Q: What is the target, and where does the binder sit?

A: It is a bacterial nucleoside 2-deoxyribosyltransferase. An 86-residue helical minibinder lies against a site made mostly of helices and loops. All structures and binding effects here are computed rather than observed.

Q: Here is the target: MLTIGLFGTCGGSKWRVPFIESFEKMGISFFNPQVEEWDPSCAEIEARHLAEDKVILFPITGETYATGSLSEVGFSILGAIRLDDRRDFVVMIEKDLDPVLDDETARKESLRARALVSEHLRKLRLNNLYVVDNLEDMQELAIKLYRAAEIVAPLEKFNPHRKSR

And the starting binder: NEYKEIMRKSKDLAKRLAKIIFEGASEEEYEKFVDDLAKLAGKDPDVRMNFIAFLALARGSDEDSEKGKKLAKDILHDMAIKIKQQ

The two are predicted to dock like this:
């Protein structure tokens, strides 16, 4: 089943709400990893969707310092893996932080990391990686990628050179 | 401060993960890596999601080494269990 995975910023962020409302109205299948009580079965479900969902959305919003996502590990994760080129990845890193995040040292470190990771992502040579500047562009691109996948998916059985998923 | 420490620990974990994946590790090195990863990921949901994403993507390629896929699966499983135990 063609699915859009709604990964990225967690915690108290509401970034998924307008995406889910739009996808439900449009009949687009999605996966929301955000749960009230996280347990080990959640990790396996999330990992399966990250490996299998046709379009992966990974916004890093200004609602958190995103310390883990912007560490050198986060940069390496998005750059180190060549994935099945029939799956698409969309990353958005907001350039500003919410004013409520008022620790000046943490703000400076987060903003510096956001700039560095954004620059490195744009240098990656991956055909299936898209980098956008805001959530509105991410949503528009996700819908277009999903619709393109709907057109291509039933045709893939006729392509002798592509792996079945 | 706390944010700088999380960044430093995440960077250290990334270097250790790369070593484990490309060079291997003793059982002791593996266990300590998973313990340290679980402590940080259990404390910070963004770190948790980031490492779940890395390990899931490492598992997902049909054409990658089967050894690397198994290792990524094992690390993901062990991390999740240790987080629950905290």
């Amino acid at each position: 089943m063609l699915t859009i995975g709604l990964f990225g910023t967690c915690g108290g962020s509401k970034w998924r709400v307008p995406f889910i409302e739009s996808f439900e109205k449009m009949g687009i299948s999605f996966f929301n990893p955000q749960v009230e009580e996280w347990d080990p079965s959640c990790a396996e479900i999330e990992a399966r969707h990250l490996a299998e969902d046709k379009v992966i959305l990974f916004p890093i919003t200004g609602e958190t310092y995103a310390t883990g996502s912007l560490s050198e590990v986060g940069f390496s994760i998005l750059g180190a893996i060549r994935l099945d080129d029939r799956r698409d990845f969309v990353v958005m890193i907001e350039k500003d932080l919410d004013p409520v995040l008022d620790d000046e040292t943490a703000r400076k470190e987060s903003l510096r990391a956001r700039a560095l990771v954004s620059e490195h992502l744009r240098k990656l040579r991956l055909n299936n990686l898209y980098v956008v500047d805001n959530l509105e562009d991410m949503q528009e691109l996700a819908i277009k990628l999903y619709r393109a996948a709907e057109i291509v998916a039933p045709l893939e059985k006729f392509n002798p050179h592509r792996k079945s998923r | 401060n706390e944010y700088k420490e999380i960044m430093r620990k995440s960077k250290d974990l990334a270097k250790r993960l790369a070593k484990i994946i490309f060079e291997g590790a003793s059982e002791e090195e593996y266990e300590k890596f998973v313990d340290d990863l679980a402590k940080l990921a259990g404390k910070d949901p963004d770190v948790r999601m980031n490492f779940i994403a890395f390990l899931a993507l490492a598992r997902g390629s049909d054409e990658d080494s089967e050894k690397g896929k198994k290792l990524a699966k094992d690390i993901l499983h062990d991390m999740a269990i240790k987080i629950k135990q905290q």

How are mutants compared?

A: Each is judged against its parent, the best design so far. Replaced residues are the binder's, and the partners they touch are the target's.

Q: Lys4 touches Thr105 and Glu109, and Phe54 touches Ile77. Does K4L/F54I strengthen, weaken or preserve binding?

A: Strengthens, by this estimate, so it becomes the parent. Both positions keep their partners, and binder Asn1 gains a hydrogen bond to target Asp103. Aliphatic side chains may fit better, but neither replacement is isolated.

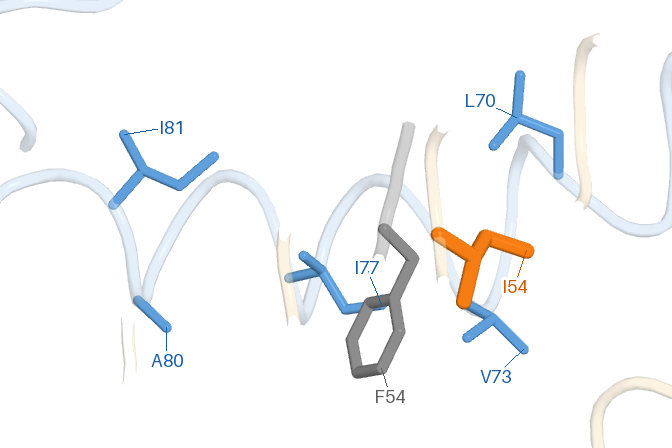
F54I near target Val73, Ile77 and Ile81, with the old side chain gray, the new orange and the target blue. Throughout, dashed lines are the polar contacts of just the one model drawn; the text follows the consensus of the predictions, so the two can differ.

Q: Asn1 bonds to Asp103, and Tyr3 rests against Tyr65. How would N1S/Y3P fare?

A: Likely better, and both carry forward. Ser1 keeps the hydrogen bond, while Pro3 meets Tyr65 and Ala106. Serine and proline often suit a helix's start, which may explain the gain.

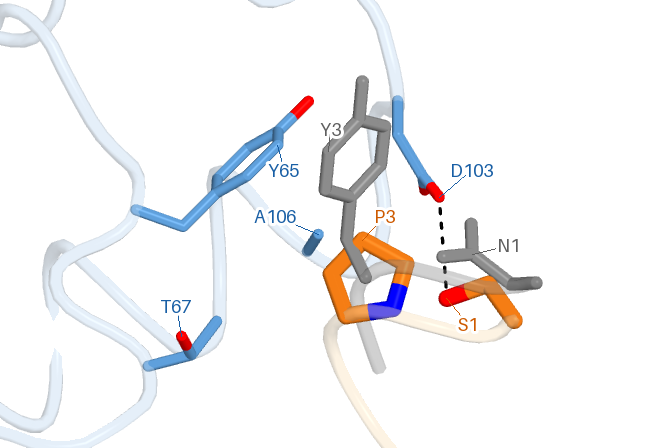
N1S/Y3P near target Tyr65, Asp103 and Ala106.

Q: In helix 1, Leu4 contacts Thr105, Ala106 and Glu109, and Ile6 contacts Thr67. Does L4K/I6T compromise recognition?

A: Yes, predicted recognition suffers. Lys4 keeps only Thr105, Thr6 stays on Thr67, and binder Asp44 loses its hydrogen bond to Thr67. This patch probably prefers nonpolar partners.

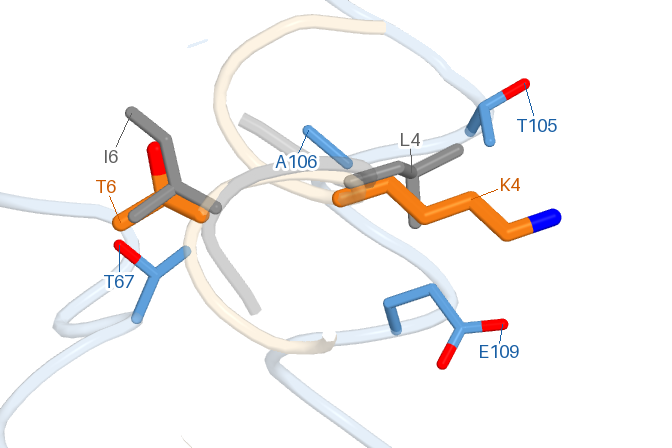
L4K/I6T near target Thr67, Thr105 and Glu109.

Q: Asp46 in helix 3 hydrogen-bonds to Thr64, and Ile83 in helix 4 touches Trp38. How would you classify D46N/I83W?

A: Strongly affinity-reducing, as computed. Asn46 bonds to the Cys10 backbone instead, and Trp83 still meets Trp38. Either lost charge or added bulk could be responsible.

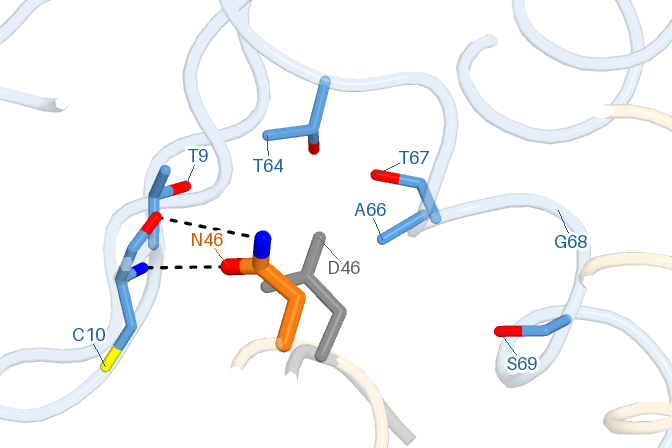
D46N near target Cys10 and Thr64.

Q: Asp64, in a loop, has no stable partner. Does D64L favour binding or disfavour it?

A: The prediction favours it greatly, making this the parent. Leu64 settles against Ile81, plausibly covering a hydrophobic surface that aspartate suits poorly. Binder Glu63 also reaches Ile81, and binder Lys11 gains a salt bridge to target Glu109.

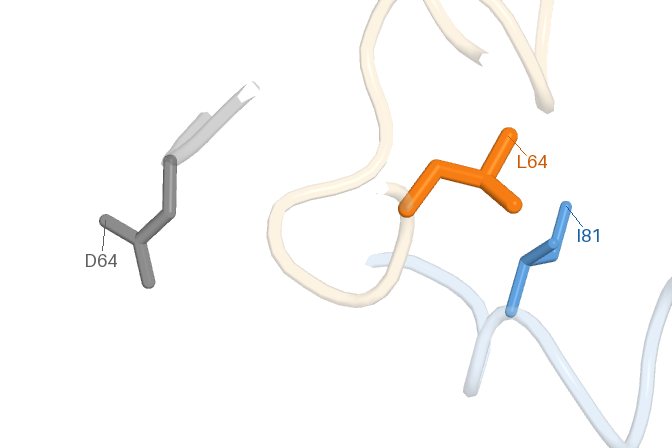
D64L beside target Ile81, with the old binder laid onto the new pose.

Q: Pro45 in helix 3 only grazes Cys10 and Gly11. Would P45F make binding worse or better?

A: Worse, in the model. Phe45 makes no firmer contact, so the contacts don't explain it. Proline may help shape the start of this helix.

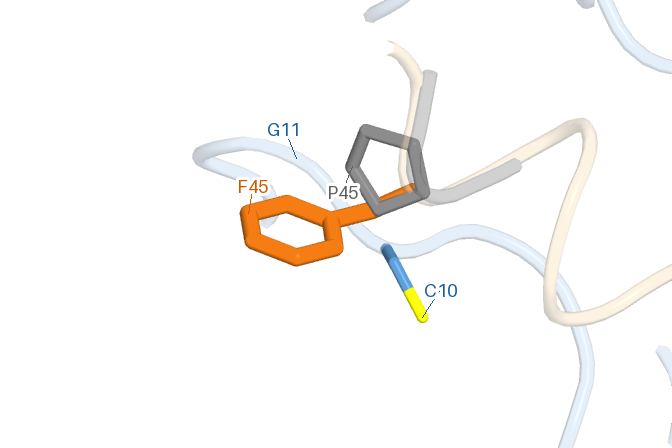
P45F near target Cys10 and Gly11.

Q: Asp46 now bonds to the Cys10 backbone, while Leu57 nestles against Leu78, Leu83 and Phe89. What is your estimate for D46I/L57F?

A: Predicted binding weakens sharply. Ile46 touches Thr64 and Ala66 without the hydrogen bond, while Phe57 adds Leu50. Losing a polar anchor is a plausible cause.

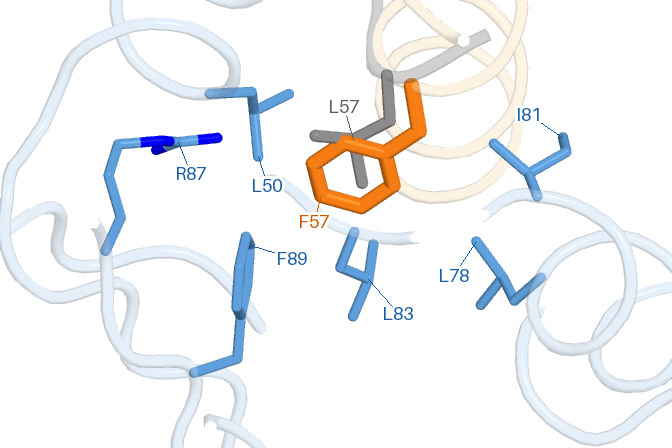
L57F among target Leu50, Leu78, Leu83 and Phe89.

Q: Lys15 touches Val73, and Asn50 lies against Gly68 and Ser69, bonding to the Gly68 backbone. How would K15E/N50F fare?

A: Likely on par with the parent, which stays. Glu15 still meets Val73. Phe50 loses the hydrogen bond but adds Phe58, Gly74 and Phe75, so packing may compensate.

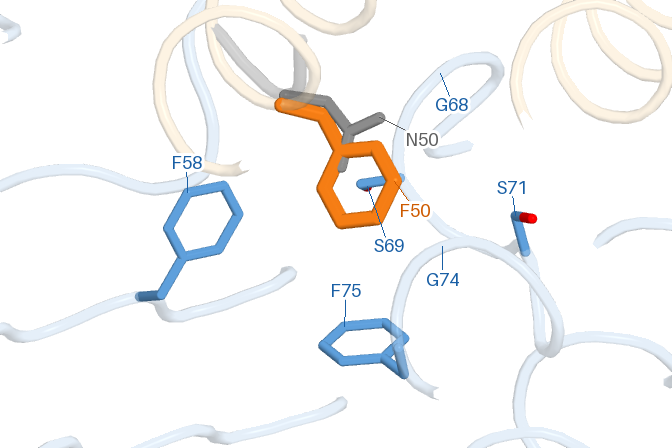
N50F near target Phe58, Gly68 and Phe75.

Q: Lys11 forms that salt bridge with Glu109. Does K11P compromise recognition?

A: Yes, as modelled. Pro11 merely brushes Ser71, and binder Arg8 takes over the bridge. Proline probably distorts helix 1, consistent with binder Pro3 and Phe22 losing contacts.

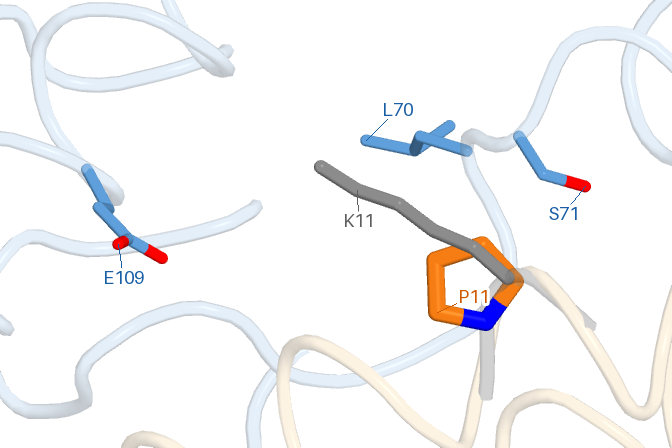
K11P near target Ser71 and Glu109.

Q: Asp46 bonds to Cys10, and loop residue Asp62 pairs with Lys163. Is D46Y/D62Y affinity-enhancing, affinity-reducing or neutral?

A: Severely affinity-reducing, by prediction. The mutant cannot be placed reliably, so its contacts are unknown. Crowding at position 46 or loss of the salt bridge might contribute.

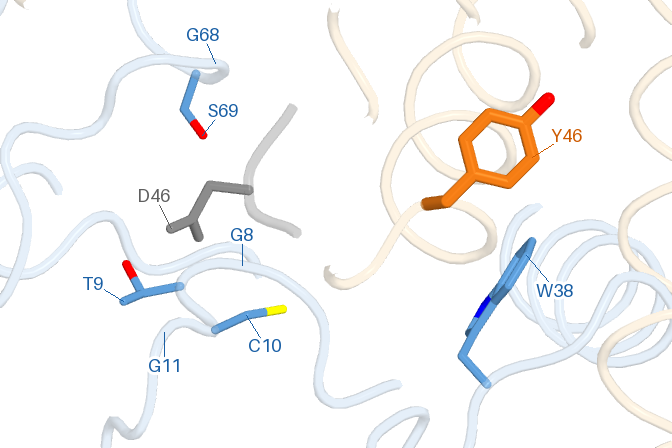
D46Y near target Cys10, Trp38 and Gly68, with the mutant laid onto the parent's pose.

Q: Lys11 pairs with Glu109, and Ala18 touches Ile77. Does K11E/A18E favour binding or disfavour it?

A: Neither, the model suggests, so the parent stays. Glu11 loses the bridge and skims Glu72 and Val73, while Glu18 meets Val73 and Ile77. The bridge seems dispensable, which supports a backbone explanation for K11P.

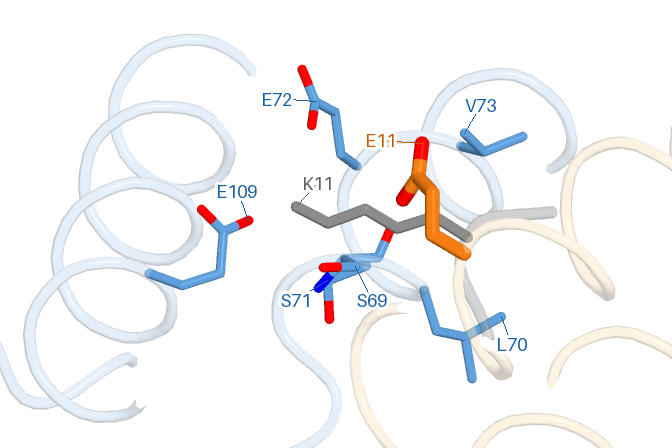
K11E near target Glu72, Val73 and Glu109.

Q: Pro3 contacts Tyr65 and Ala106, and Glu63 contacts Ile81 and Arg82. Would P3I/E63Y bind worse or better?

A: Neither is expected, and it is not kept. All those contacts persist, and Ile3 adds Asp103. Both positions appear tolerant.

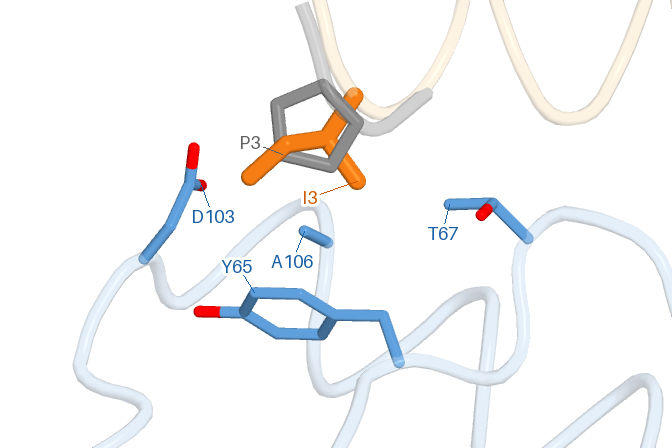
P3I near target Tyr65, Asp103 and Ala106.

Q: Ser10 lightly touches Thr67 and Gly68, and Leu57 meets Leu78, Leu83 and Phe89. Does S10T/L57F strengthen, weaken or preserve binding?

A: Preserves it, by this estimate, leaving the parent unchanged. Thr10 bonds to the Thr67 backbone and Phe57 adds Leu50, while binder Lys11 loses its bridge. Phe57 seems acceptable, pointing to D46I as the likelier problem in D46I/L57F.

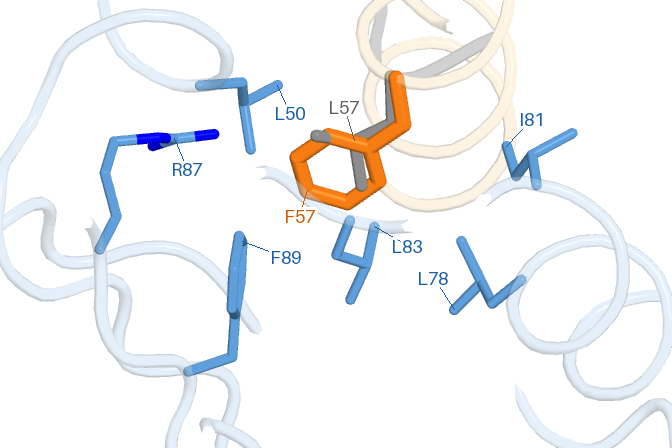
L57F beside target Leu50, Leu78, Leu83 and Phe89.

Q: Asp46 bonds to the Cys10 backbone, and Ala80 in helix 4 touches Pro40. How would D46Q/A80I fare?

A: Likely worse. Gln46 keeps the bond and Ile80 adds Ala43 and Glu44, but binder Met49 loses Cys10. Aspartate's charge or size may matter beyond the hydrogen bond, though Ile80 could share the blame.

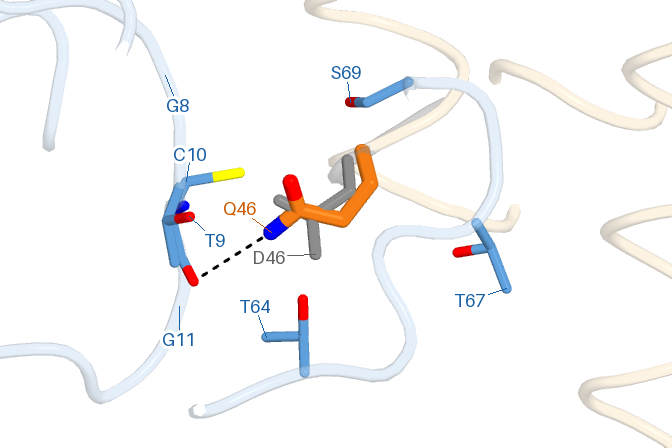
D46Q near target Cys10, Gly11 and Thr64.

Q: Met7 lies against Thr67, Ala106, Glu109 and Ser110, and Arg59 pairs with Glu44. Does M7I/R59I compromise recognition?

A: No, predicted recognition is about the same, and the parent stays. Ile7 meets Tyr65, Ala106 and Glu109, while Ile59 has no lasting partner. A new hydrogen bond from binder Asp46 to the target's Gly11 backbone may offset the lost salt bridge.

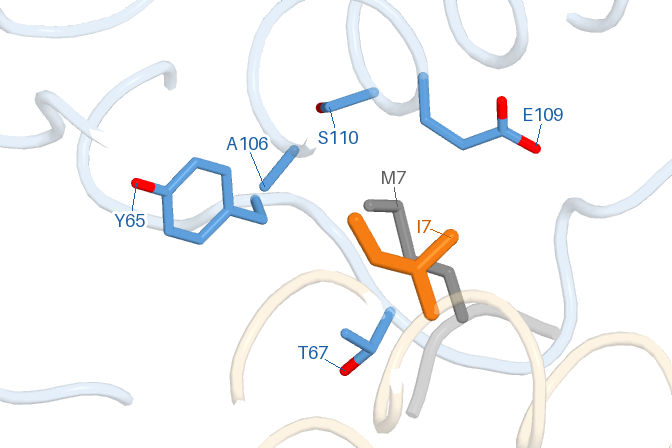
M7I near target Tyr65, Ala106 and Glu109.

Q: Which design comes out best overall?

A: The N1S/Y3P/K4L/F54I/D64L mutant, predicted to be far better than the start, with a confidently modelled interface. Its sequence is: SEPLEIMRKSKDLAKRLAKIIFEGASEEEYEKFVDDLAKLAGKDPDVRMNFIAILALARGSDELSEKGKKLAKDILHDMAIKIKQQ

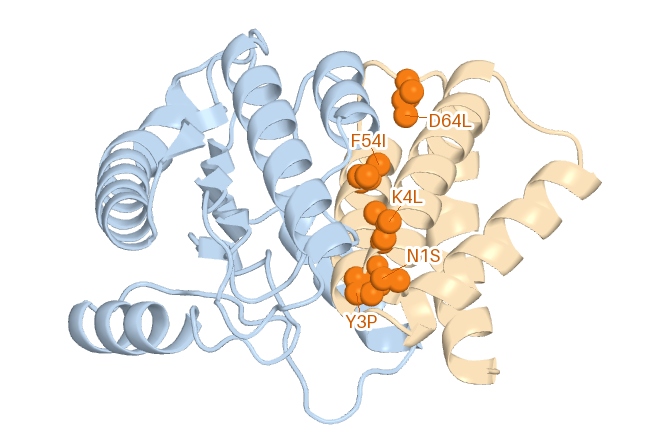
The final complex, with the target pale blue, the binder pale orange and side chains that differ from the start as orange spheres.

Q: What does this target want from a binder?

A: The predictions favour nonpolar cover for target Ile77 and Ile81, supplied by binder Ile54 and Leu64, with Leu64 the only gain traced to one replacement. Helix 3 carries much of the interface: Met49 meets target Phe7 and Phe58, and position 57 fills a hydrophobic patch with leucine or, apparently, phenylalanine. Helix 4 covers target Trp38 and Pro40. At the binder's beginning, the favoured combination is a hydrogen-bonding Ser1 with nonpolar residues at 3, 4 and 6.

The predictions also favour keeping binder Asp46, since every mutant replacing it does worse, although each carries a second replacement. Keep Pro45 rather than phenylalanine, and avoid proline in the middle of helix 1. The salt bridges from binder Lys11 and Arg59 look negotiable, and extra contacts alone do not ensure better predicted binding.